Mutating a minibinder against 3-phospho-D-glycerate guanylyltransferase

The target, from Rhodobacterales: MSAAVKCSKRLAVIPMKDPSRAKTRLSMALAPRDREALARGLFRSTITRLQEAVAMLPEGAADIAVVSNSPVIARIARQAGLICIDDNDPGTLSLAVEAAADWAAAKGYEALCVLPGDLADPSPDDLAQLLAYPLDGTRAVLCPATDLGTNALLVPLPCPFAFAYGQKSLIAHRRAAEDAGLCPVVLPLDSLRIDVDTAEDLSCLLAQDPQALVREGAR

The 65-residue starting binder: MKVEARMFFDSITGKGKFIFYYKDGTKEEISFDELDNYEVVSYDYDSGKDEDGEEYLTYELERIK

The site includes a target helix bearing L170, I171, R174 and R175, strand residues P144 and V186, and loops containing A145 to L148, K168, P188 and I194. All structures and binding changes here come from computation, not experiment. Each trial mutates the best design so far and is compared with it.

Trial 1. Binder M7, on the first strand, touches target P144, L170 and V186, while helical F32 lies against target R174. What happens to affinity when M7T and F32P are introduced? Prediction: Affinity falls, and no reliable pose emerges. Threonine shortens a hydrophobic side chain and proline can disrupt a helix, so either could be responsible.

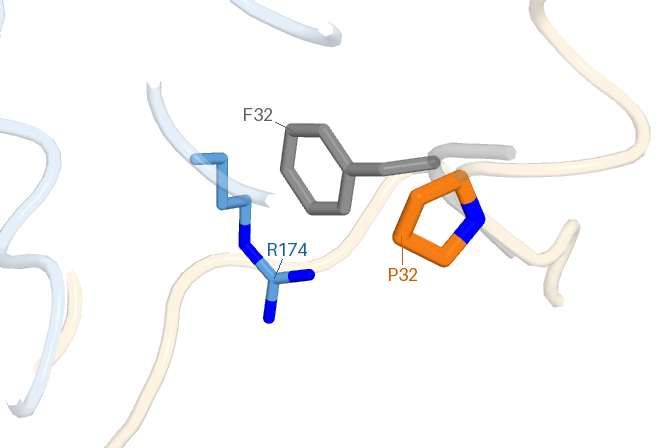
F32P near target R174, overlaid on the earlier pose, with the old side chain gray, the new one orange and target residues blue. The close-ups each come from a single predicted structure, whose polar contacts are dashed; the discussion ignores those that don't recur across predictions.

Trial 2. Does M7W, replacing that same methionine beside target P144, L170 and V186, improve binding? Prediction: No, a regression, with the binder's placement uncertain. A rigid indole may not fit where flexible methionine does.

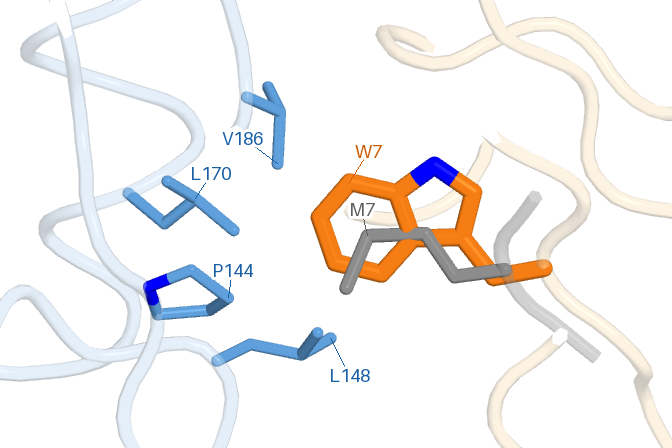
M7W with target P144, L148, L170 and V186.

Trial 3. On the binder's fourth strand, Y38 makes a backbone hydrogen bond to target K168, and Y43 touches target T146. Would you expect Y38D with Y43H to destabilise the complex? Prediction: Yes, it is likely much destabilised, with no dependable pose. Aspartate suits strands poorly and histidine offers less hydrophobic surface, but their effects cannot be separated.

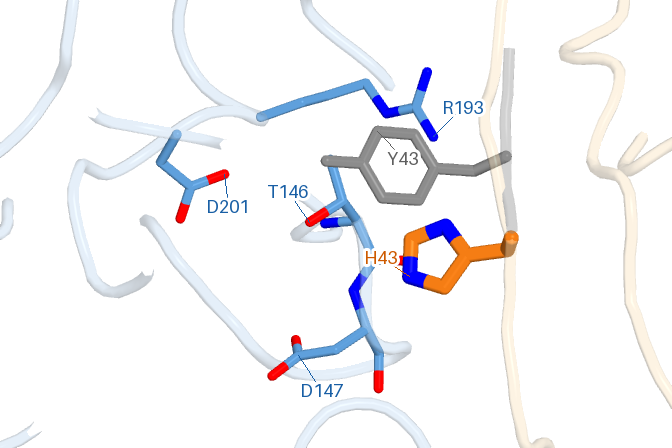
Y43H overlaid on the earlier pose, with target T146, D147, R193 and D201.

Trial 4. Binder loop residue Y45 touches target I194 and hydrogen-bonds through its backbone to target R193. Is the interaction likely to be reinforced by Y45E? Prediction: No, likely left about as is. Glutamate keeps both contacts, suggesting that neither needs the ring, and binder L57 gains contact with target P144. The mutation is not kept.

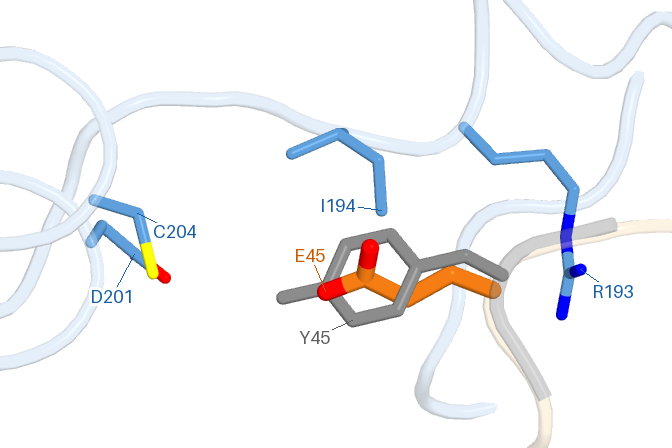
Y45E with target R193, I194, D201 and C204.

Trial 5. Binder V40, on the fourth strand, rests against target D147 and L148. What does V40M do to affinity? Prediction: Affinity falls, and the binding position is unresolved. Compact, branched valine favors strands and may fit this loop better than a longer chain.

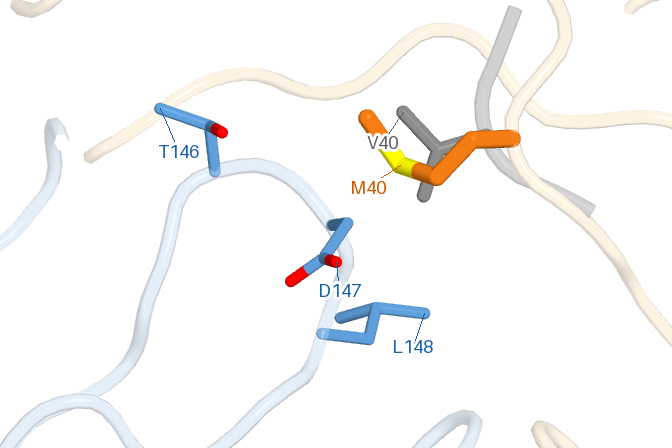
V40M with target T146, D147 and L148.

Trial 6. Binder Y59, on the sixth strand, hydrogen-bonds to the backbone of target A145 and touches target L148. Is Y59E an improvement? Prediction: No, a large regression, without a trustworthy pose. Glutamate probably sacrifices the ring's packing while putting negative charge near target D147.

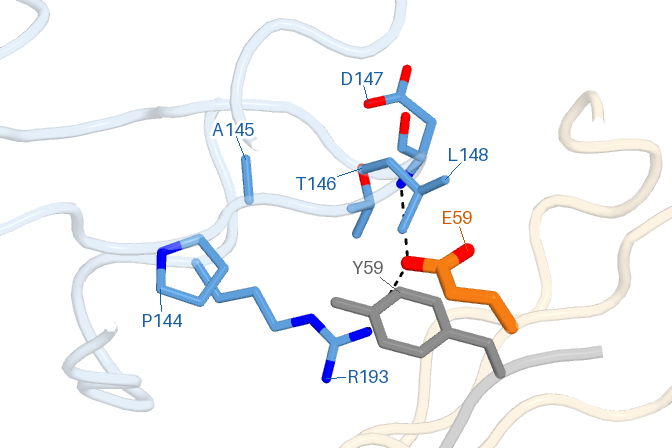
Y59E with target P144 to L148 and R193.

Trial 7. Binder F32 meets target R174, and Y59 meets target A145 and L148. Would F32S with Y59R destabilise the complex? Prediction: Yes, likely by a wide margin, and the model cannot place the binder with confidence. Both mutations trade an aromatic ring for a polar side chain, so lost packing at either position could explain it.

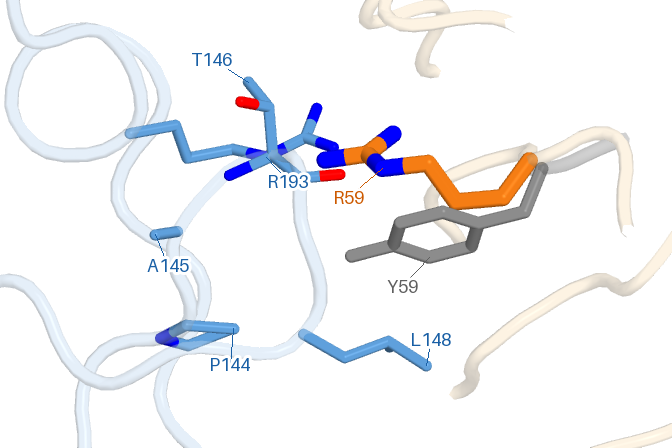
Y59R overlaid on the earlier pose, with target P144, A145, T146, L148 and R193.

Trial 8. D36, in the binder's helix, forms a salt bridge with target R175 and a backbone hydrogen bond to target K168. Is D36E likely to reinforce the interaction? Prediction: No, it likely stays much the same. Both bonds persist, glutamate reaches target I171, and binder L57 meets target P144. Either acid seems to serve, and D36 stays.

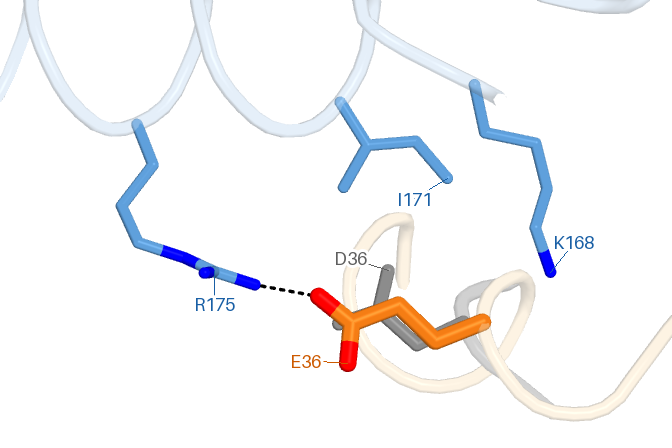
D36E with target K168, I171 and R175.

Trial 9. Binder E39, on the fourth strand, has no steady target contact. What happens to affinity with E39L? Prediction: Affinity falls, and the pose becomes uncertain. The contacts do not explain why.

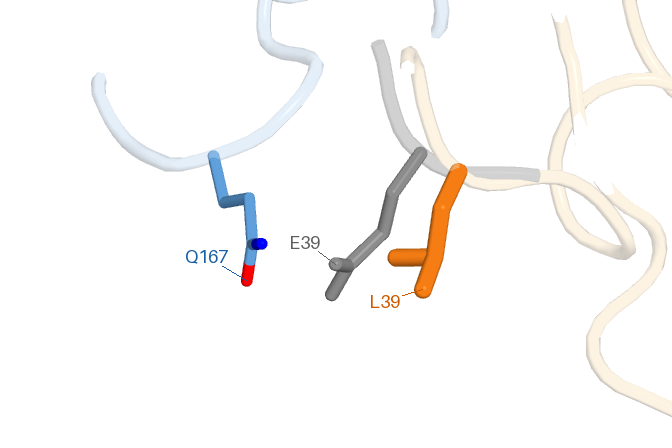
E39L with target Q167.

Trial 10. Binder Y38 bonds to target K168 through its backbone. Does Y38F improve binding? Prediction: No; binding is neither clearly better nor worse. The bond survives, though binder M7 loses contact with target V186. The hydroxyl appears dispensable, but the mutation is not adopted.

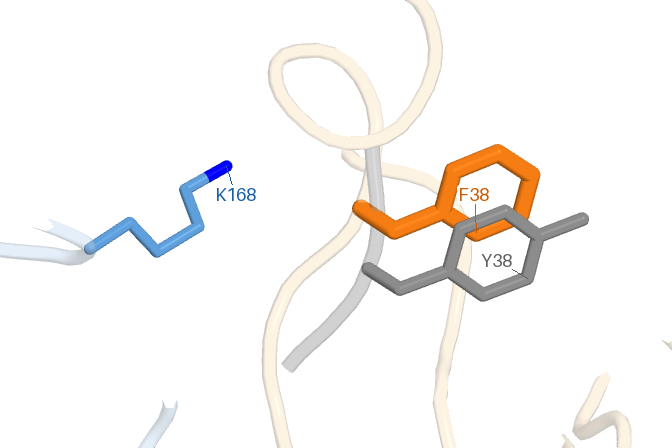
Y38F with target K168.

Trial 11. Binder loop residue D46 makes no lasting target contact. Would you expect D46R to destabilise the complex? Prediction: No, stability likely stays about the same. Arginine only grazes target R193. Binder L57 gains target P144, while binder D44 loses its backbone bond to R193, changes that may offset each other. D46 remains.

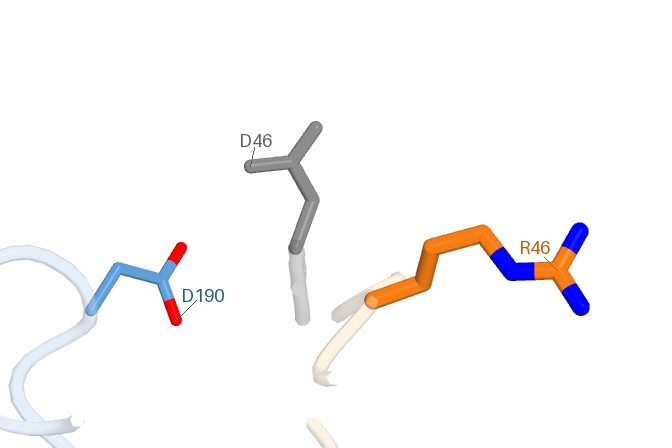
D46R with target D190.

Trial 12. Binder Y43 lies against target T146. Is the interaction reinforced by Y43F? Prediction: No, likely left about as is. Phenylalanine preserves the contact, so the ring seems sufficient here. Tyrosine is retained.

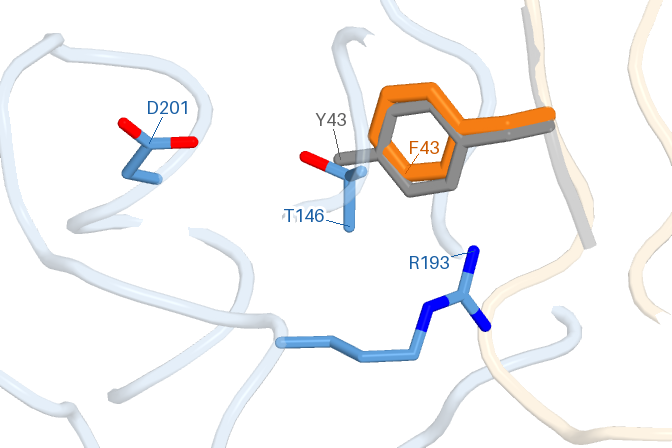
Y43F with target T146, R193 and D201.

Trial 13. Binder F9, on the first strand, touches target P188. How does affinity respond to F9M? Prediction: Affinity holds roughly steady. Methionine spreads over target V186, L187 and P188, while binder F32 reaches target L170 and binder L57 reaches target P144. The flexible chain may merely compensate for the lost ring. None of the mutations so far is carried forward.

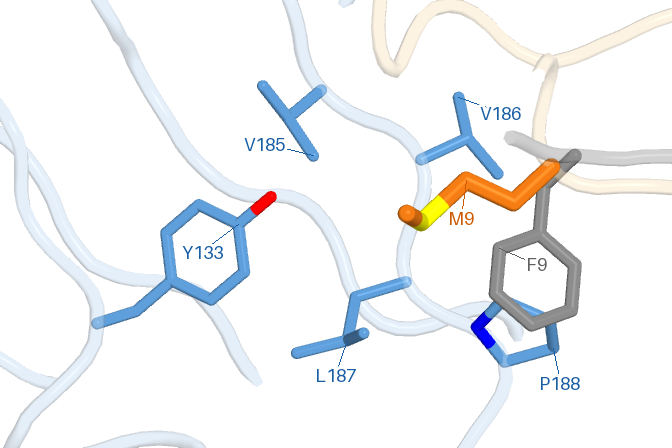
F9M with target Y133 and V185 to P188.

Trial 14. Binder G16, on the second strand, has no steady contact with the target. Does G16I represent an improvement in binding? Prediction: Yes, a large improvement. Isoleucine nestles against target R174 and V186. Binder F18 and F32 now reach target I171, and binder Y43 reaches target D147, although binder M7 loses target P144 and V186, and binder V40 loses D147. The new hydrophobic side chain probably fills empty space and may also steady the strand. This becomes the best design so far.

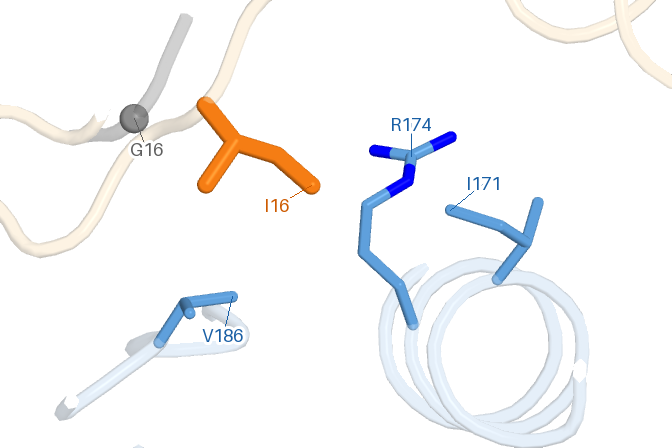
G16I with target I171, R174 and V186.

Trial 15. With I16 in place, binder F18 on the second strand touches target L148 and I171, and binder Y59 touches target D147 and L148. Would F18Y with Y59W destabilise the complex? Prediction: Yes, likely severely, leaving no credible pose. A hydroxyl among hydrophobic residues or an oversized ring could be the cause. Both mutations are dropped.

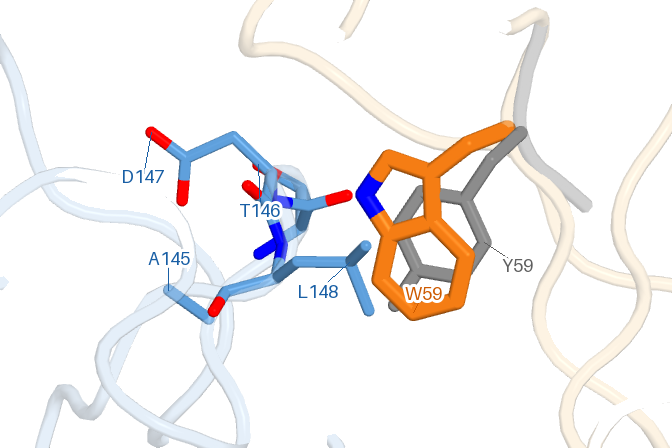
Y59W overlaid on the earlier pose, with target A145 to L148.

Trial 16. Binder K15 and E55, on the second and sixth strands, lack steady target contacts. Is the interaction likely to be reinforced by K15Q with E55K? Prediction: Yes, likely reinforced. Q15 hydrogen-bonds to target R174 and the backbone of target P184. K55 lies against target P188, hydrogen-bonds to its backbone and forms a salt bridge with target D190. Binder M7 regains target P144 and binder D44 bonds to target R193 again, while binder Y45 loses a contact with target T146. Each mutation plausibly replaces a like-charge pairing with a favorable partner, but neither is tested alone. Both are kept.

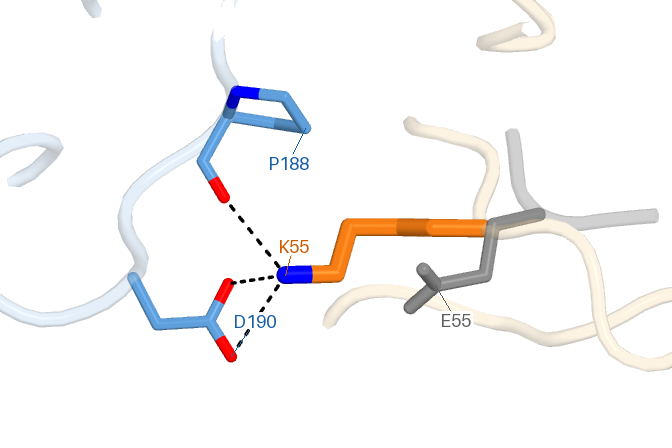
E55K with target P188 and D190.

The best design overall carries K15Q, G16I and E55K, and is predicted to bind far better than the start, with a confidently modelled interface: MKVEARMFFDSITGQIKFIFYYKDGTKEEISFDELDNYEVVSYDYDSGKDEDGEKYLTYELERIK

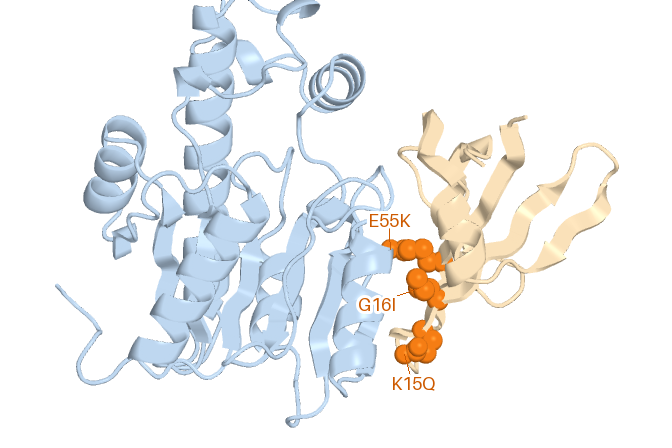
The final complex, with the target pale blue, the binder pale orange and side chains that differ from the start as orange spheres.

For this target, the predictions favor a closely fitted hydrophobic center. Isoleucine at binder position 16, against target R174 and V186, gives the clearest gain. Around it, binder M7, F18, F32, V40 and Y59 cover target L148, L170, I171 and their neighbors. Flexible methionine is preferred at 7, compact valine at 40 and tyrosine at 59, while evidence for the phenylalanines comes only from paired mutations.

At the rim, the predictions favor complementary polar groups: binder acids at 33 and 36 facing target R175, and Q15 together with K55 facing target R174 and D190. Binder backbone bonds hold target K168 and R193. Positions 9, 36, 38, 43, 45 and 46 tolerate the single mutations tried, although in the final model Y43 and Y45 also hydrogen-bond to target D201. The predictions argue against extra bulk at 7, a longer chain at 40, charge at 59 and leucine at 39.